# Mutating a nanobody against a Sigma-70-like protein

The target is a Sigma-70-like protein from Dinghuibacter, and the sequence used here may be just one domain of it.

Target sequence: MPDGQLVALLVKGDFAAYGQLIRRHQLLINKLGFVLTGDRKRASELVVATLMVLWTEREKVKDTIPFPCYLLELIVRLHKRNPPYLSDN

Starting nanobody (VHH), 118 residues: QVQLVETGGGLVQAGGSLRLSCATSGFLGNLFFMGWYRQAPGKERELVASIIVGVLILYADSVKGRFTISRDNAKNTISLEMNSLKPDDTAVYYCNIRLPKDVGRSNWGQGTQVTVSS

A model of the two together, with the target as the first chain:
Amino acid sequence: MPDGQLVALLVKGDFAAYGQLIRRHQLLINKLGFVLTGDRKRASELVVATLMVLWTEREKVKDTIPFPCYLLELIVRLHKRNPPYLSDN
Amino acid sequence: QVQLVETGGGLVQAGGSLRLSCATSGFLGNLFFMGWYRQAPGKERELVASIIVGVLILYADSVKGRFTISRDNAKNTISLEMNSLKPDDTAVYYCNIRLPKDVGRSNWGQGTQVTVSS
Repeated sequence: MPDGQLVALLVKGDFAAYGQLIRRHQLLINKLGFVLTGDRKRASELVVATLMVLWTEREKVKDTIPFPCYLLELIVRLHKRNPPYLSDN
Repeated sequence: QVQLVETGGGLVQAGGSLRLSCATSGFLGNLFFMGWYRQAPGKERELVASIIVGVLILYADSVKGRFTISRDNAKNTISLEMNSLKPDDTAVYYCNIRLPKDVGRSNWGQGTQVTVSS
């Protein structure tokens, strides 16, 4: 199934489609986390935070650009905010 | 409310193995996040191993290749298999989950002590 079809399902709250998108792009996601942070621990925290926002704000996902480009836009935006991504509330 | 109970900790010699288990209070369905954290005295709690969206598996560099995280839906458990244990692995180990309905809410167990003697 193409990314565009999976994104349409994700926007509607399909958790399986979300999982399939992450499985397909997992190497990119991990690489982006490490490139941005330079540290494996911080990379993991940024990746988890990015995936949390992708899920909670799924209705806002752009279908006008390739999904990897949207992922890059999102993870960079979160990295620039510099918040605790896995804070224990 | 989700209840988590960790078991399987104990005293083991360096090079040994342990299997930690985290029992959940029934079948929880899909998990957004499941993970094991550890906290040694005087240190911050650190993420050791996690499965995100049932798909993405992440390990801390210090445990990669030695620890394996898994979930058994039939037994309602989340496990951490720990091999080639080192004294630096000594800590209290905590199970943590997040549900898709409320990803901002961490659900923690009370922890289980792992002590690795040299």

The site lies on the target's helices. It includes aromatic residues (Phe15, Tyr18, Trp55), other nonpolar ones (Ile22, Val47, Val48, Leu51, Met52), and polar or charged ones such as Arg23, Gln26, Arg40, Lys41, Ser44 and Thr56.

The structures here are computed rather than measured, so read every effect on binding as a prediction. Each mutant is made from, and compared with, the best design so far, called the parent. Numbering runs sequentially along each chain and follows no antibody scheme.

## P100Y

P100Y is expected to leave the complex about as strong as before. The binder's Pro100, in CDR3, rests against the target's Phe15 and Trp55 and makes a backbone hydrogen bond to Trp55. Tyrosine keeps all of this, but its larger ring finds no new partner. The parent keeps proline.

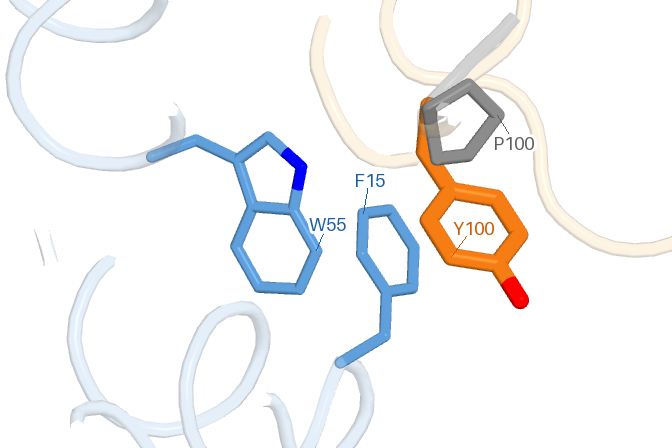
P100Y beside the target's Phe15 and Trp55, with the old side chain in gray, the new one in orange and target residues in blue. Dashes in these pictures mark polar contacts in a single prediction; a bond that most other predictions lack is treated as absent in the text.

## V53M

The V53M form is predicted to perform far worse than the parent. In CDR2, the binder's Val53 sits against the target's Phe15 and Tyr18, and with methionine there the complex cannot be modelled with confidence. Both side chains are hydrophobic, so shape is the likely issue: a long chain may not fit where a short, branched one does.

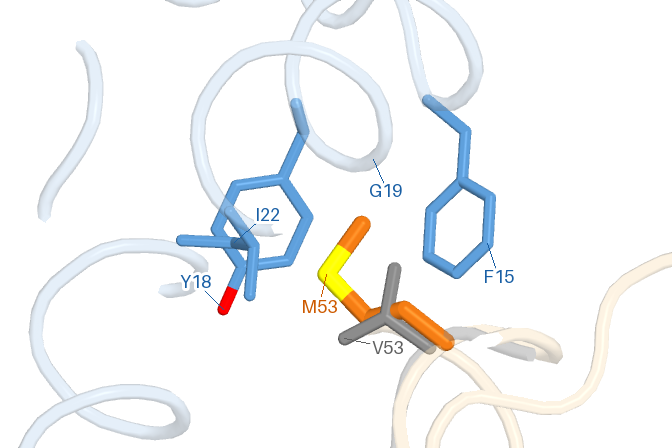
V53M laid onto the parent's pose, near the target's Phe15, Tyr18, Gly19 and Ile22.

## V103Y

The V103Y variant binds much more weakly in the prediction. The binder's Val103, in CDR3, only grazes the target's Met52, Trp55 and Thr56. Tyrosine settles against Thr56 alone, which suggests that its ring is too bulky to sit among all three.

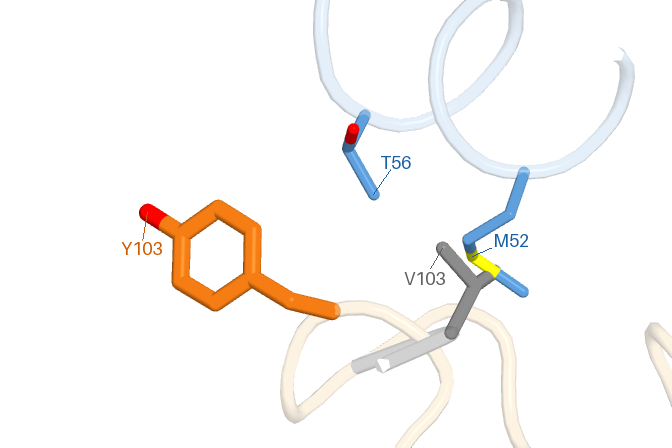
V103Y near the target's Met52 and Thr56, with the parent laid onto the new pose.

## F32L

Swapping in F32L is expected to give a far weaker binder. The binder's Phe32, in CDR1, lies against the target's Tyr18, Leu51 and Met52, and the leucine mutant has no reliable pose. Leucine is still nonpolar, but it probably cannot cover this patch as a broad, flat ring does.

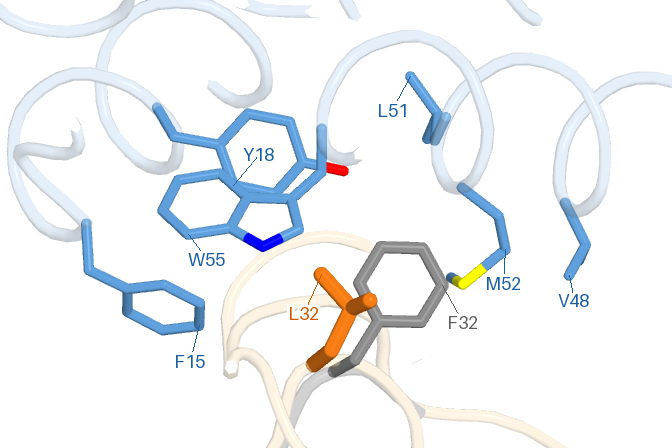
F32L among the target's Phe15, Tyr18, Val48, Leu51, Met52 and Trp55.

## N30R

N30R is predicted to weaken the complex sharply. The binder's Asn30, in CDR1, touches the target's Phe15. Arginine does too, and the binder's Ile52 even gains a contact with the target's Leu51, so the contacts do not explain the loss.

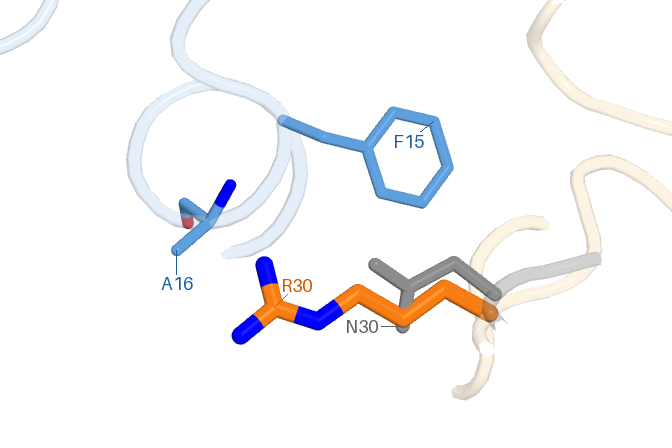
N30R beside the target's Phe15 and Ala16.

## L56G

Against the target, the modelled L56G form falls far below the parent. The binder's Leu56, in CDR2, brushes the target's Ile22, Gln26, Asn30, Val47 and Leu51. With glycine, the binder's placement becomes uncertain. Removing the side chain may leave a hollow over this partly nonpolar surface, and it may also loosen the loop.

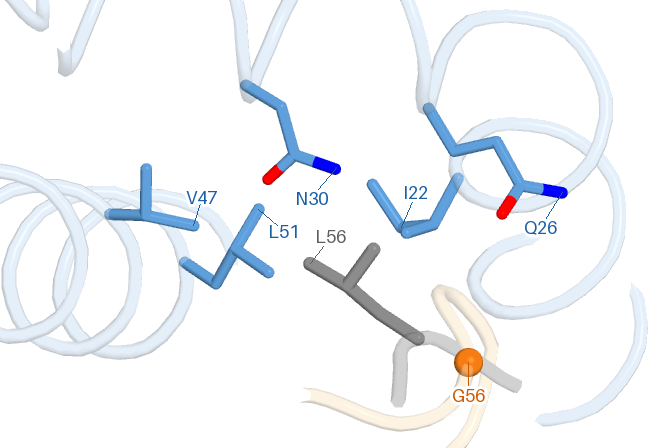
L56G laid onto the parent's pose, near the target's Ile22, Gln26, Asn30, Val47 and Leu51.

## V103I

The V103I variant is computed to bind more weakly. One extra carbon turns the binder's light touches on the target's Met52, Trp55 and Thr56 into close packing. That looks like a gain on paper, but the added bulk may crowd the CDR3 loop. More contact need not mean a better fit.

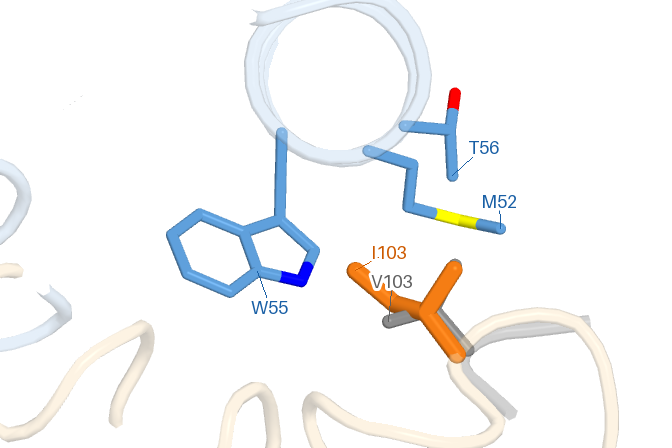
V103I beside the target's Met52, Trp55 and Thr56.

## L56M

Swapping in L56M should make a stronger binder, according to the prediction. Where leucine only skims the surface, methionine nestles against the target's Ile22, Gln26, Ile29, Val47 and Leu51. The binder's neighboring Val55 also picks up the target's Ile22.

Methionine is unbranched and flexible, which plausibly lets it reach into space that leucine fills loosely and glycine leaves empty. This mutant becomes the parent.

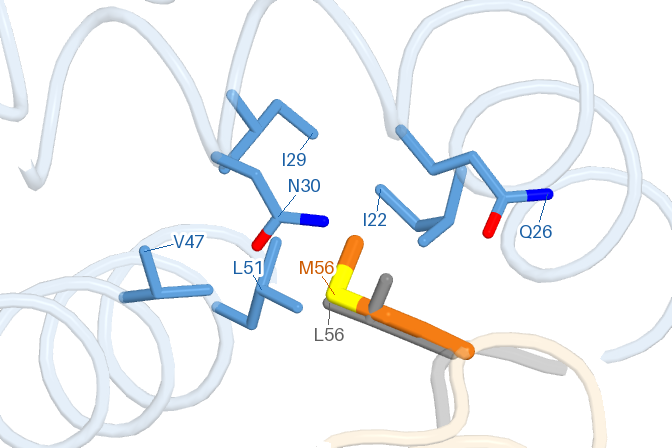
L56M among the target's Ile22, Gln26, Ile29, Asn30, Val47 and Leu51.

## F32Y

F32Y is expected to weaken the complex greatly. Tyrosine adds just a hydroxyl to the ring that meets the target's Tyr18, Leu51 and Met52, yet no dependable pose emerges. The hydroxyl may lack room, or be buried without a hydrogen-bond partner. Together with F32L, this suggests that the spot needs a ring that is both broad and fully nonpolar.

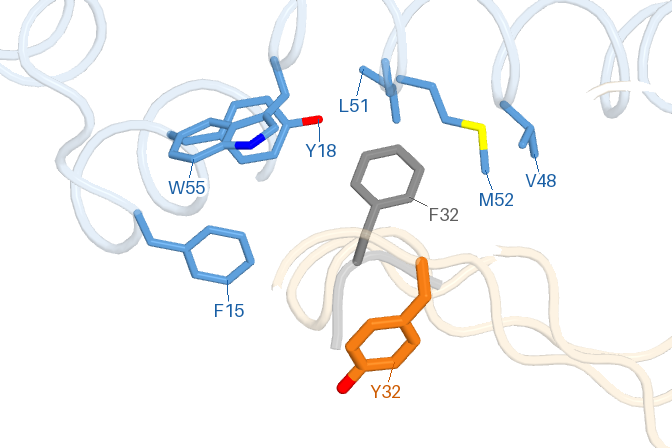
F32Y among the target's Phe15, Tyr18, Val48, Leu51, Met52 and Trp55.

## L31I

The L31I form is predicted to outperform the parent. Both leucine and isoleucine at this CDR1 position make only glancing contact with the target's Phe15, so the interface offers no clear explanation. Branching closer to the backbone might help position the binder's adjacent Phe32, though that is a guess. The new parent carries L31I/L56M.

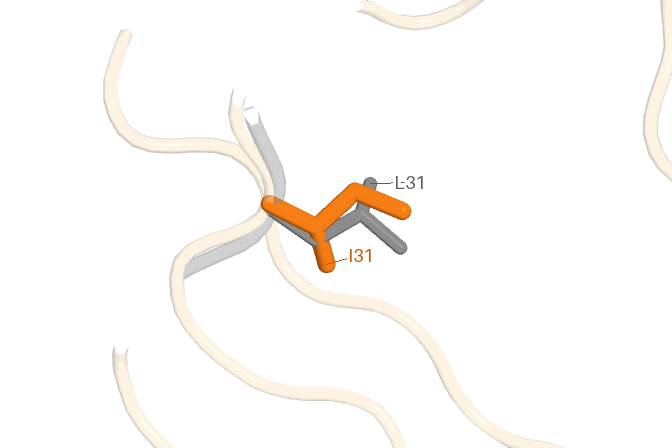
L31I, with no target residue close enough to be drawn.

## R105L

All told, the R105L variant is predicted to bind much as the parent does. Neither the binder's Arg105, in CDR3, nor its replacement makes lasting contact with the target. Trading a positive charge for a hydrophobic group seems to matter little here, and arginine stays.

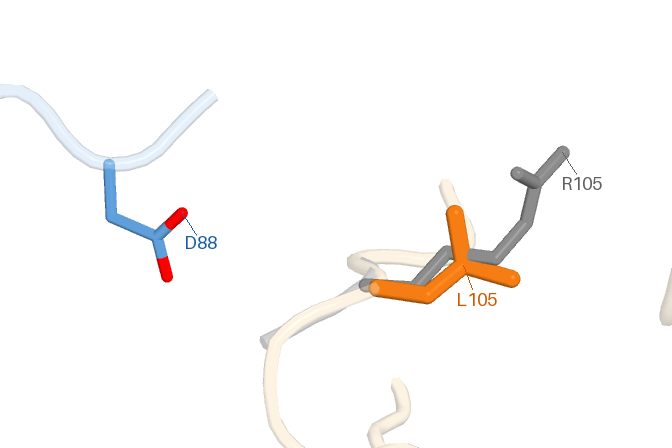
R105L with the target's Asp88.

## L58V

Swapping in L58V is expected to give an about equally good binder. The binder's Leu58, in CDR2, leans on the target's Ser44, which the shorter valine hardly reaches. A nonpolar contact with a small polar residue probably contributes little in the first place. The parent keeps leucine.

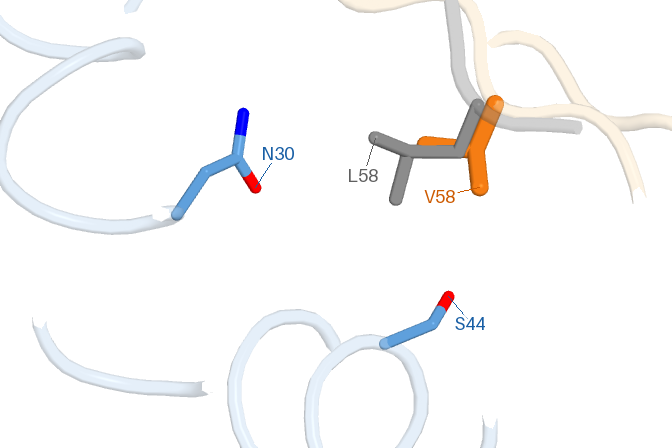
L58V near the target's Asn30 and Ser44.

## R105T

R105T is predicted to leave the complex essentially unchanged. Threonine, like arginine and leucine, finds no consistent partner on the target. Charged, nonpolar and small polar side chains all fare alike at this binder position, so the parent again stays as it is.

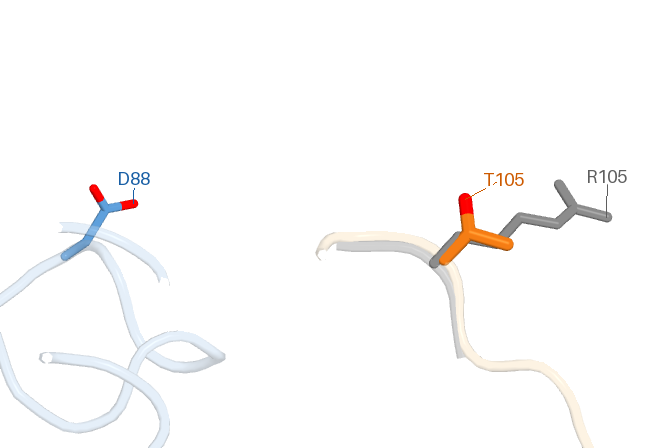
R105T with the target's Asp88.

## V103P

Against the target, the modelled V103P form does better than the parent. In this parent, the binder's Val103 contacts the target's Met52, and proline holds that contact while adding Thr56. Elsewhere, the binder's Phe32 gains the target's Val48, while the binder's Arg98 lets go of Met52.

Proline is compact and restricts the backbone, so it may steady CDR3 without the crowding suspected for isoleucine and tyrosine. The parent is now L31I/L56M/V103P.

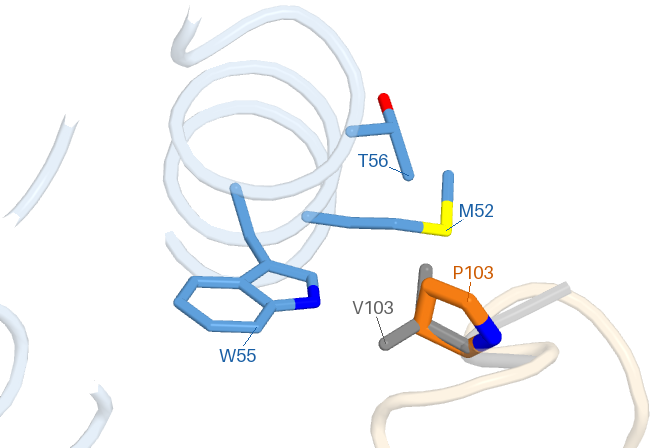
V103P beside the target's Met52, Trp55 and Thr56.

## N30I

The N30I variant binds far more weakly in the prediction. As with arginine, the contact with the target's Phe15 survives and the binder's Ile52 gains the target's Leu51, leaving the loss unexplained. Since two very different replacements fare alike, the binder's Asn30 may be supporting the shape of CDR1. Asparagine can adopt backbone angles that most residues disfavor.

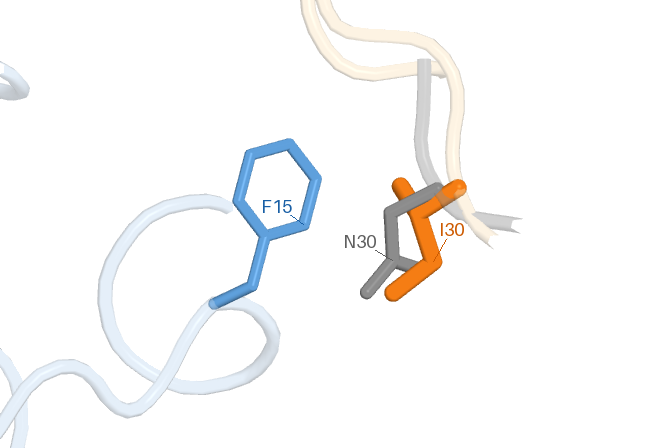
N30I beside the target's Phe15.

## P103W

Swapping in P103W is expected to leave a much weaker binder. Tryptophan keeps proline's contacts with the target's Met52 and Thr56 and adds Trp55, while the binder's Trp108 gains the target's Asp88. However, the binder's Pro100 loses its backbone hydrogen bond to Trp55, and the binder's Val55 comes away from the target's Gly19. The large ring appears to push the rest of the interface out of position, so proline stays.

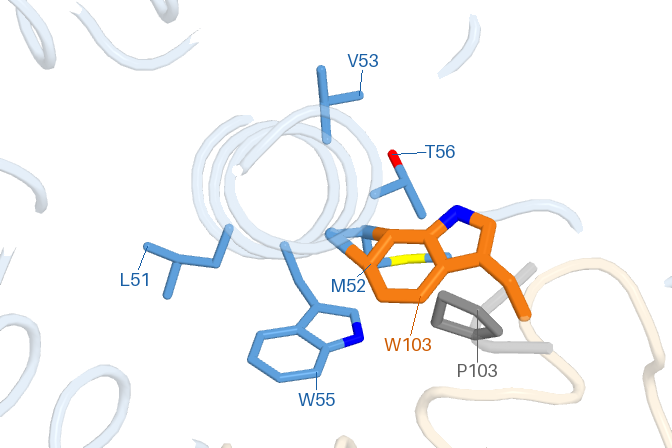
P103W near the target's Leu51, Met52, Val53, Trp55 and Thr56.

## The resulting design

The best design overall is L31I/L56M/V103P. It is predicted to bind far better than the starting nanobody, and its interface is modelled with confidence.

Final sequence: QVQLVETGGGLVQAGGSLRLSCATSGFLGNIFFMGWYRQAPGKERELVASIIVGVMILYADSVKGRFTISRDNAKNTISLEMNSLKPDDTAVYYCNIRLPKDPGRSNWGQGTQVTVSS

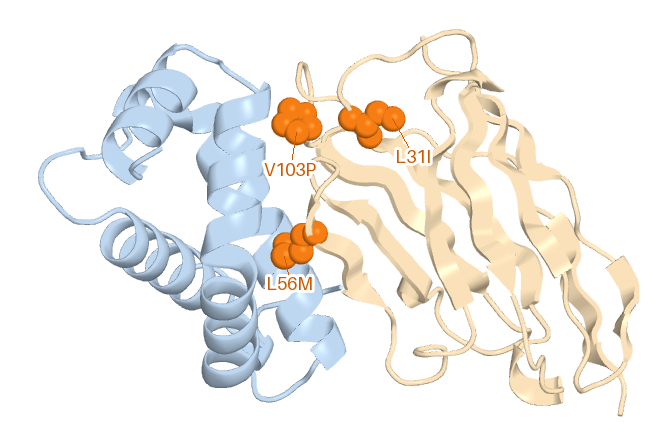
The whole final complex, with the target in pale blue, the binder in pale orange and the side chains that differ from the start as orange spheres.

## What this target wants from a binder

The predictions favor closely fitted nonpolar side chains against the target's helices. The binder's Phe32 covers the target's Tyr18, Val48, Leu51 and Met52, and neither leucine nor tyrosine can stand in for it. At binder position 53, short valine suits the target's Phe15, Tyr18 and Ile22, and methionine is best avoided. At position 56, methionine is the favored way to reach the target's Ile22, Gln26 and Val47, while glycine is costly.

In CDR3, the predictions favor compact proline at position 103, against the target's Met52 and Thr56, and disfavor the larger isoleucine, tyrosine and tryptophan. Position 100 accepts proline or tyrosine, both keeping the backbone hydrogen bond to the target's Trp55. In CDR1, they favor Asn30 and Ile31, for reasons the contacts do not reveal. Binder positions 58 and 105 tolerate the changes tried.

Other contacts in the final model go untested. The binder's Phe33 and Ile52 meet the target's Val48, and its Val55 meets Gly19, Ile22 and Arg23. Its framework residues Glu44 and Asp61 form salt bridges with the target's Lys41 and Arg40, respectively. Where mutations were tried, the predictions reward matching each side chain to the space available, and disfavor adding bulk simply to touch more of the target.